The target is a bacterial response regulator: MNKILIVDDEKAIRDVLSDTLSFLGYEVTVASSGHEGFSLFLNDSFGLVFTDMHMPGMDGWSLARRIKDKSPNTPVVLITGSEKETVMKKLKGSFVDTVLFKPACLEDIQKTVQRLLHSRALTRRGTPSVSDSVSSQRYMKAEEQ

The starting design is a 63-residue minibinder: SEQEANDAFLIEMAEAIIAKLEIQLANSTSPKERALIRKKLKIIRQKNAPHLKRVERRRRARQ

Backbone model:
Amino acid sequence: MNKILIVDDEKAIRDVLSDTLSFLGYEVTVASSGHEGFSLFLNDSFGLVFTDMHMPGMDGWSLARRIKDKSPNTPVVLITGSEKETVMKKLKGSFVDTVLFKPACLEDIQKTVQRLLHSRALTRRGTPSVSDSVSSQRYMKAEEQ
Amino acid sequence: SEQEANDAFLIEMAEAIIAKLEIQLANSTSPKERALIRKKLKIIRQKNAPHLKRVERRRRARQ
Repeated sequence: MNKILIVDDEKAIRDVLSDTLSFLGYEVTVASSGHEGFSLFLNDSFGLVFTDMHMPGMDGWSLARRIKDKSPNTPVVLITGSEKETVMKKLKGSFVDTVLFKPACLEDIQKTVQRLLHSRALTRRGTPSVSDSVSSQRYMKAEEQ
Repeated sequence: SEQEANDAFLIEMAEAIIAKLEIQLANSTSPKERALIRKKLKIIRQKNAPHLKRVERRRRARQ
């Protein structure tokens, strides 16, 4: 089951993201703070975490770090209305997998979730040697100089 | 601002969900399903009405 955790201290944003992701067919859990979000994360299995950037106490950057310390393969998406250039500078070297800038459209949210959950599924399965053997042979033959 | 970005985000998401529900309603022939979709539409529109008013006040203030 693809469960999504949403962490945002603003109720209206939590409600809209929950409604949107539930409409898209995901199971959603919400938290109103970074501390609540991390507590919920420790007590359940989530495929992806959405977090706001600015929150009192534990902000989205700190939450991402703590989540990755416990589960390096869990994608963390930052959703923010902050200036793109400022956010992108801090994103480098952070534990955040990607950023969605408000106002993000429904399609951007859907594509981001599908991509990150698909990428995680491939990582968890590992590399099945049988399914890739034909592609490897074709690639090696094509590289002949 | 961040508040303007939040308001735009709220409206964008609400309008997108409403549009998809209206398509589902147009394609539905089940009276029970249609009634449920109409109830969802009513709730979403009521929940988001305050945000629409706030955005309109800001738009007028900028003009």

The site spans a target helix running from Ala12 to Phe23, which mixes nonpolar residues with acidic Asp15 and Asp19, and the neighbouring stretch from Lys102 to Ile109. The binder's first helix lies across both, while its second reaches target Asp19. All structures and binding outcomes here are computed predictions, not measurements. Each step mutates the best binder so far, called the reference.

## Step 1: N48R

Binder Asn48, on the second helix, only grazes target Val16. Calculations indicate that N48R favors complex formation, and it is kept. Arg48 makes no stable contact, so contacts do not explain the gain, though attraction to the nearby target aspartates may contribute.

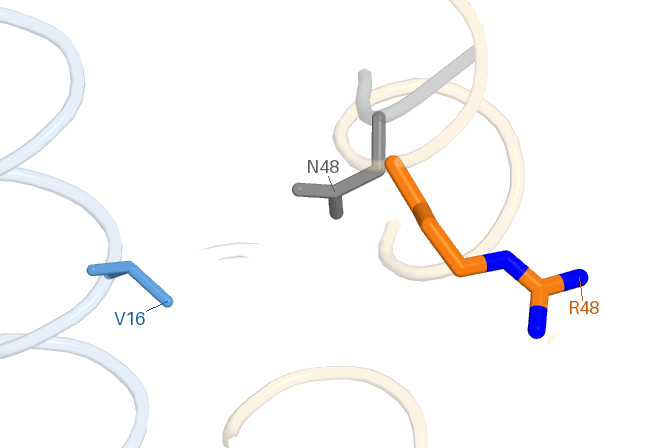
N48R beside target Val16, with the old side chain gray, the new one orange and the target blue. Here and below, any dashes link polar atoms that lie close in one sampled model; only those that persist from model to model count as bonds in the text.

## Step 2: L10Q, Q24I, K47R

Binder Leu10 rests on target Ala12, Ile13 and Val16, Gln24 brushes target Phe23, and Lys47 pairs with target Asp19. All told, the variant is predicted to bind more weakly and is dropped. Gln10 hydrogen-bonds to the target's Ala12 backbone but loses Ile13, Ile24 makes no lasting contact, and Arg47 adds target Asp15. Polar glutamine on a nonpolar patch may be the cost.

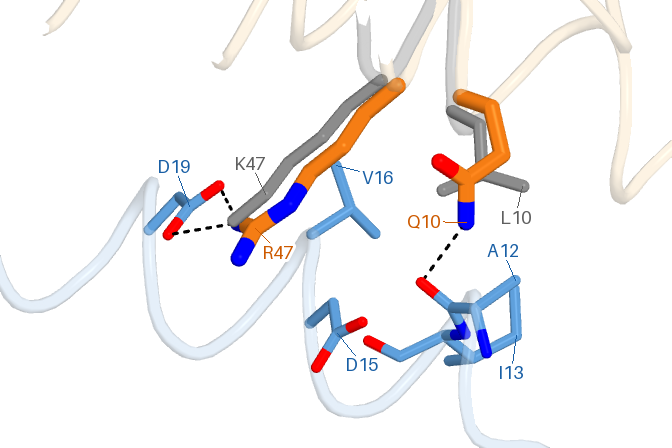
L10Q and K47R with target Ala12, Ile13, Asp15, Val16 and Asp19.

## Step 3: N6S, P31R

Binder Asn6 hydrogen-bonds to target Glu10 and Lys102 and touches Ile13, while binder Pro31 lies outside the interface. With both mutations, we expect looser binding, so the reference stands. No reliable bound structure emerges to suggest why.

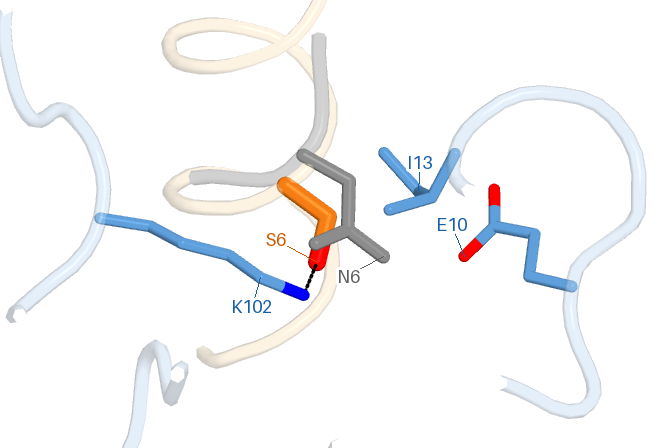
N6S with target Glu10, Ile13 and Lys102.

## Step 4: M13L, K47R

Binder Met13 sits among target Val16, Thr20, Cys105, Leu106 and Ile109, and Lys47 pairs with target Asp19. Calculations favor the double mutant, which becomes the reference. Leu13 retains all those neighbours but Thr20, while Arg47 keeps the salt bridge and adds target Asp15. Less flexible leucine may suit the hydrophobic pocket, although either mutation could be responsible.

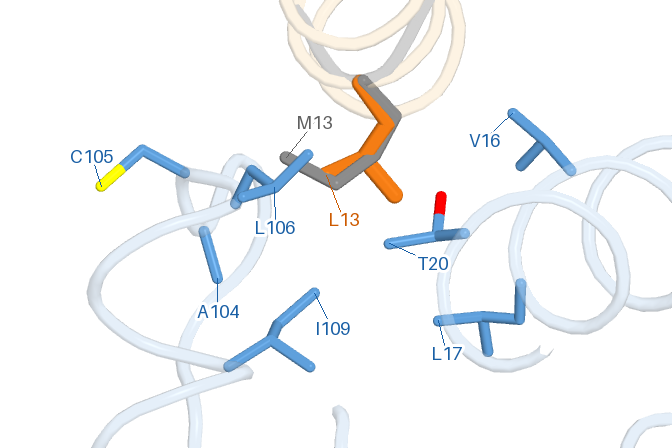
M13L among target Val16, Thr20, Cys105, Leu106 and Ile109.

## Step 5: F9L

Binder Phe9 contacts target Ile13, Leu17, Ile79, Ile109 and Lys102 through Ala104. The F9L variant binds more strongly in the model and is carried forward. Leu9 gives up target Leu17 and Ile109, but binder Ala5 and Leu13 now reach target Lys102 and Thr20, respectively. A smaller side chain may let the helix settle better.

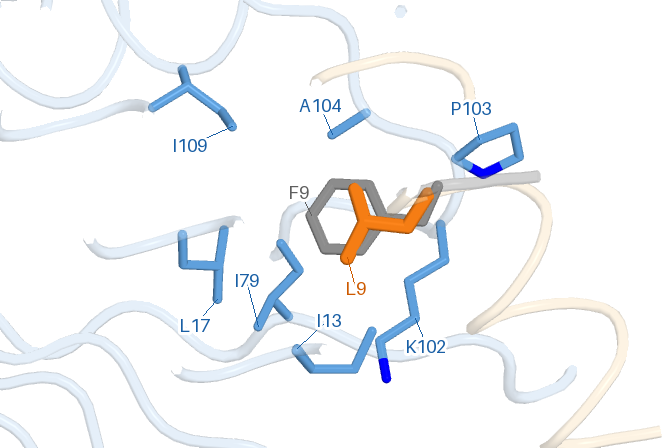
F9L among target Ile13, Leu17, Ile79, Pro103 and Ile109.

## Step 6: A16G, H51D

Binder Ala16 touches target Leu106, and His51 skims target Ala12. Introducing both mutations tightens predicted binding, and both stay. Gly16 hardly reaches Leu106, while Asp51 rests on Ala12 despite the like charge of target Asp15. Binder Ile44 and Arg48 gain contacts along the target helix, as binder Leu10 and Arg47 lose Val16 and Asp15. The pair may reseat the second helix.

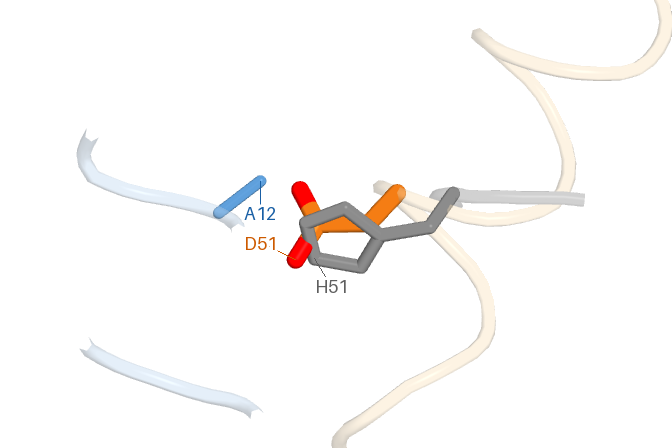
H51D beside target Ala12, with the old binder laid onto the new pose.

## Step 7: N6S

Binder Asn6 now touches target Ile13 and hydrogen-bonds to target Lys102. Calculations find N6S neutral toward complex formation, and it is not retained. Ser6 keeps both contacts and adds a hydrogen bond to target Glu10, perhaps one that merely replaces a bond to water.

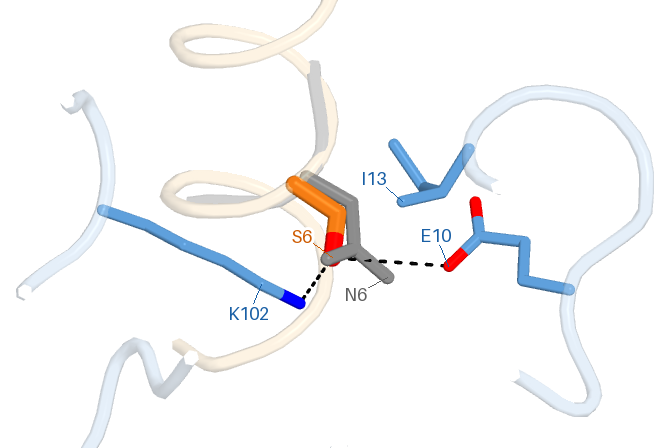
N6S with target Glu10, Ile13 and Lys102.

## Step 8: A5R, I23E

Binder Ala5 lies against target Lys102, while binder Ile23 has no regular partner. Overall, the variant is predicted to bind no differently, leaving the reference unchanged. Arg5 adds a hydrogen bond to the backbone of target Gly81, and Glu23 stays out of contact. The cost of ordering a long side chain may cancel that bond.

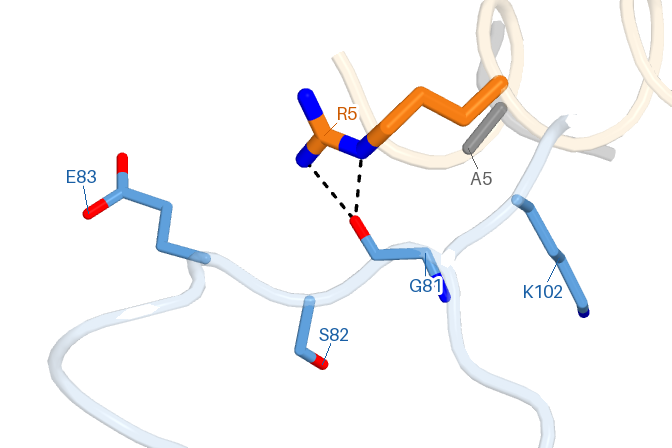
A5R near target Gly81, Ser82, Glu83 and Lys102.

## Step 9: A8F, E12L, R48K

Binder Ala8 touches target Pro103, Glu12 touches target Cys105, and Arg48 covers target Asp15 and Val16 while pairing with Asp19. With these mutations, we expect far looser binding, and none is kept. Phe8 gains no partner, Leu12 spreads across target Pro103 to Cys105, and Lys48 retains only the salt bridge. Binder Leu9, Ile44 and Asp51 also lose contacts. Bulk against the loop or thinner packing at position 48 could be responsible.

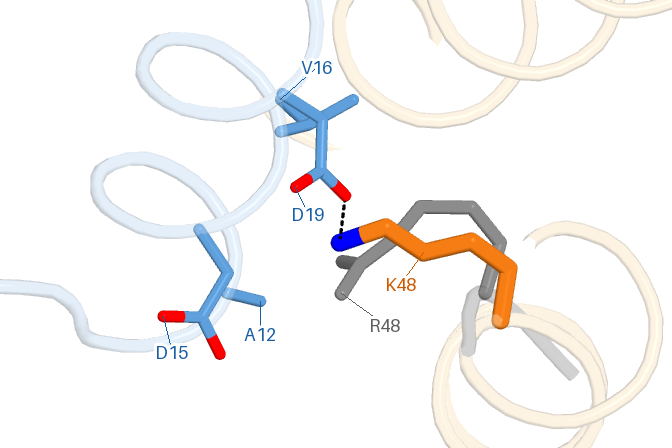
R48K with target Ala12, Asp15, Val16 and Asp19.

## Step 10: E2L, L13D, Q24K

Binder Glu2 lies near like-charged target Asp52, Leu13 fills the hydrophobic pocket, and Gln24 brushes target Phe23. Calculations indicate that these mutations strongly disfavor the complex, and they are discarded. The binder cannot be placed reliably. Burying charged aspartate in the pocket is the likeliest cause, though it is not tested alone.

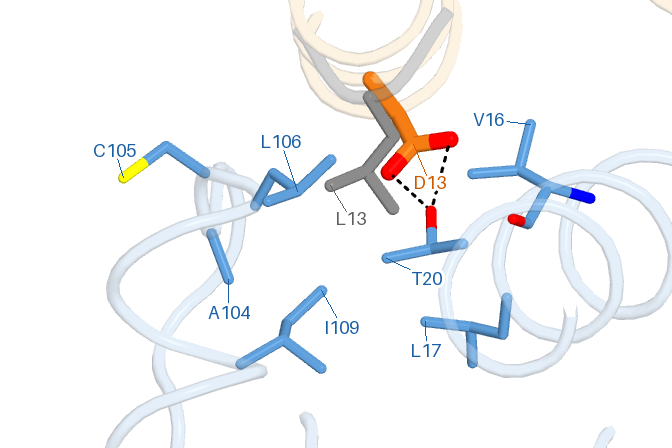
L13D among target Val16, Leu17, Leu106 and Ile109.

## Step 11: E2D, L13M, Q24R

The same binder residues change: Glu2 near target Asp52, Leu13 in the pocket and Gln24 beside target Phe23. On balance, the variant binds more weakly in the model and is set aside. Asp2 has no stable partner, Met13 keeps leucine's neighbours, and Arg24 leans on Phe23. Binder Leu9 loses target Ile79, so methionine may disturb adjacent packing, consistent with step 4.

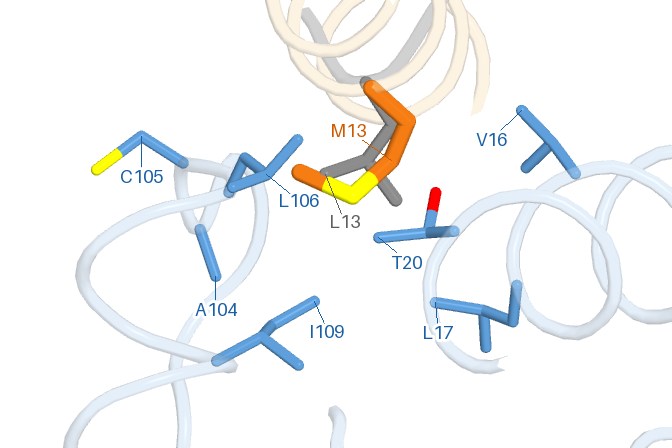
L13M among target Val16, Thr20, Leu106 and Ile109.

## Step 12: A5R

Binder Ala5, against target Lys102, now changes alone. With A5R, predicted binding holds steady, and alanine stays. Arg5 again bonds to the target's Gly81 backbone but here leaves Lys102, apparently an even trade.

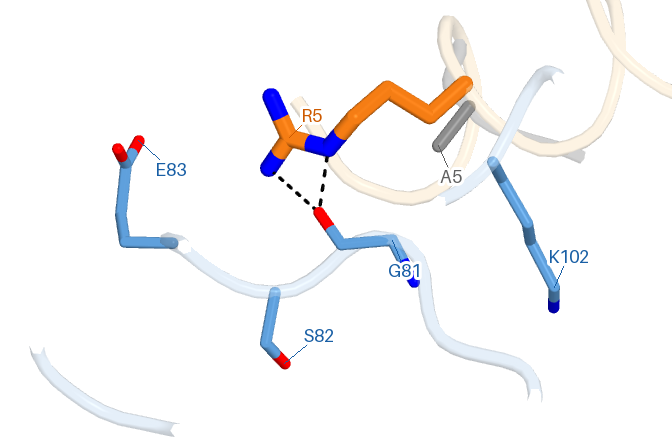
A5R near target Gly81 and Lys102.

## Step 13: I44L

Binder Ile44 rests against target Asp19. Calculations show I44L to be neutral, and the reference stands. Leu44 scarcely reaches Asp19 and first-helix contacts shift a little, suggesting that this contact matters little or is compensated.

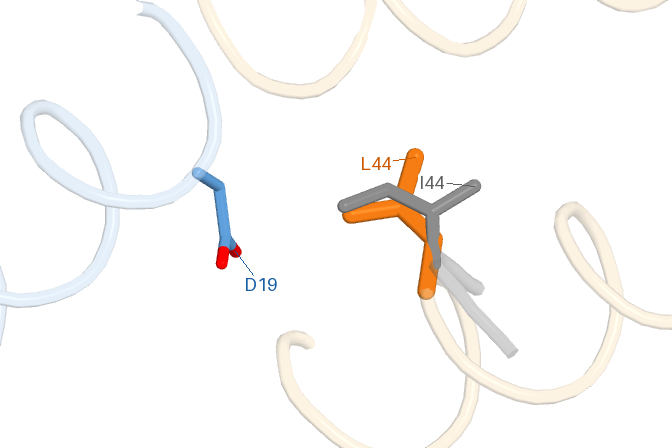
I44L beside target Asp19.

## Step 14: L9F, K20R

Binder Leu9 contacts target Ile13, Ile79 and Lys102 through Ala104, while Lys20 lies on target Phe23 and Leu106. Altogether, the variant is predicted to bind about equally and is not adopted. Phe9 regains target Leu17 and Ile109, and Arg20 hydrogen-bonds to target Gln110. Given step 5, arginine may offset a cost of phenylalanine.

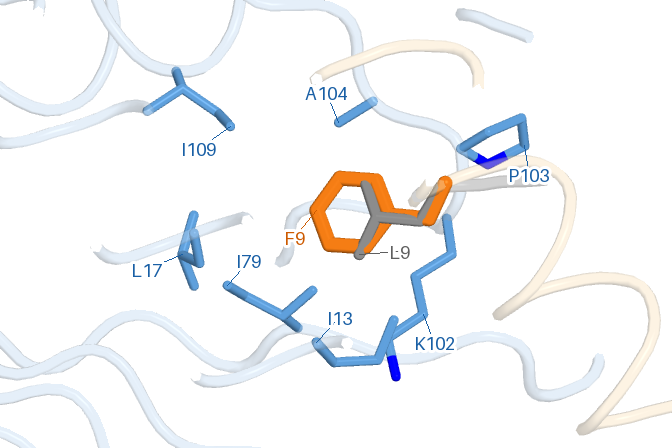
L9F among target Ile13, Leu17, Ile79 and Ile109.

## Step 15: I17Y

Binder Ile17 meets target Asp19, Thr20 and Phe23. If we introduce I17Y, we expect looser binding, so isoleucine stays. Tyr17 loses Thr20, probably because its large ring fits this surface less closely.

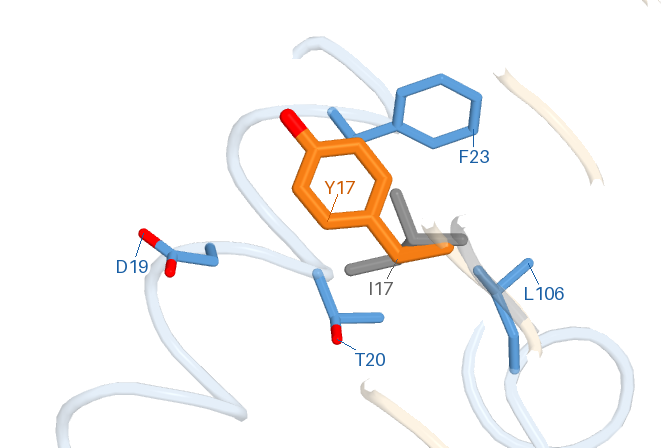
I17Y with target Asp19, Thr20, Phe23 and Leu106.

## Step 16: K20F

Binder Lys20 spans target Phe23 and Leu106. Calculations indicate that K20F disfavors complex formation, and it is dropped. Phe20 touches only Phe23, and binder Leu13 also loses Leu106. A rigid ring seems less able to bridge the two target helices.

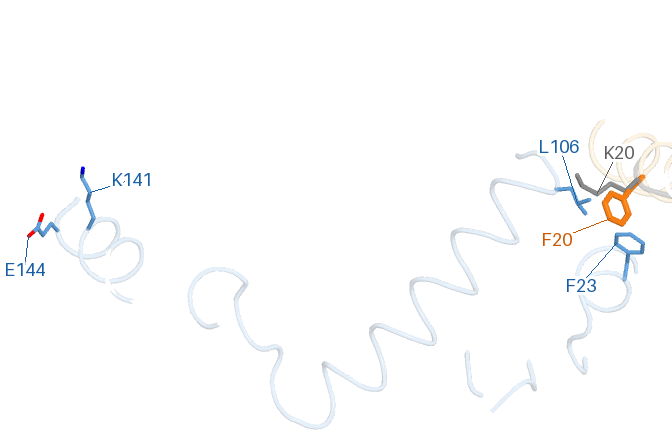
K20F with target Phe23 and Leu106.

## Step 17: P31R, I43D, R48H

Binder Pro31 and Ile43 make no lasting contact, while Arg48 covers target Asp15 and Val16 and pairs with Asp19. All told, the variant is predicted to bind more strongly and becomes the reference. His48 keeps that packing and swaps the salt bridge for a hydrogen bond, while Arg31 and Asp43 stay off the interface. Binder Leu10, Leu13 and Arg47 gain packing against target Val16, Leu17 and Asp19, respectively, though Leu10 leaves target Ala12. The fit may be closer, but no single mutation can be credited.

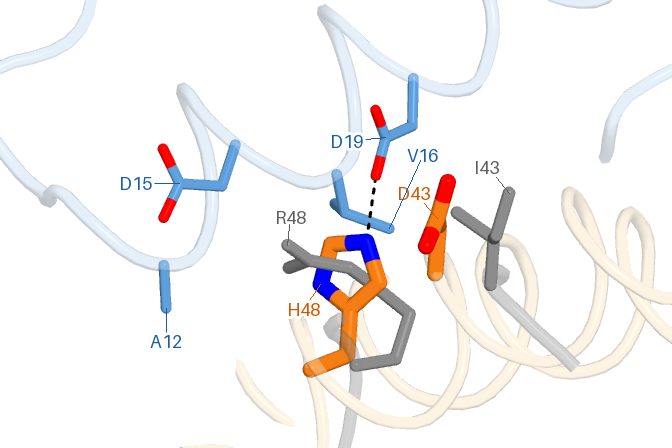
R48H and I43D with target Ala12, Asp15, Val16 and Asp19.

## What the predictions favor

The best design carries F9L, M13L, A16G, P31R, I43D, K47R, N48H and H51D. It is predicted to bind far better than the start, with a confidently modelled interface.

Its sequence is: SEQEANDALLIELAEGIIAKLEIQLANSTSRKERALIRKKLKDIRQRHAPDLKRVERRRRARQ

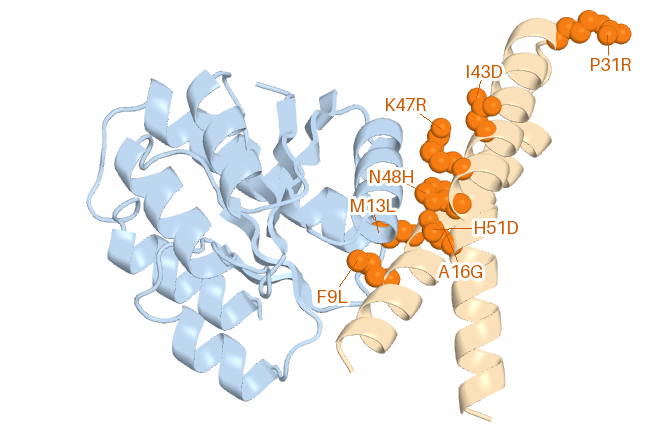
The final complex, with the target pale blue, the binder pale orange and side chains that differ from the start as orange spheres.

The predictions favor an aliphatic face on the binder's first helix: leucines at 9, 10 and 13 and isoleucine at 17, covering the target's nonpolar surface from Ile13 to Phe23 and Pro103 to Ile109. Binder position 20 suits a long, flexible, positive side chain, and its lysine ends up on target Phe23, paired with target Glu107. On the second helix, binder Arg47 and His48 combine packing with polar bonds to target Asp19.

Extra hydrogen bonds at binder positions 5 and 6 bring no predicted gain. The predictions argue against aromatic rings at 9, 17 and 20. Less certainly, because these mutations come in groups, they also disfavor polarity at 10, bulk at 8 and 12, lysine at 48 and a negative charge at 13.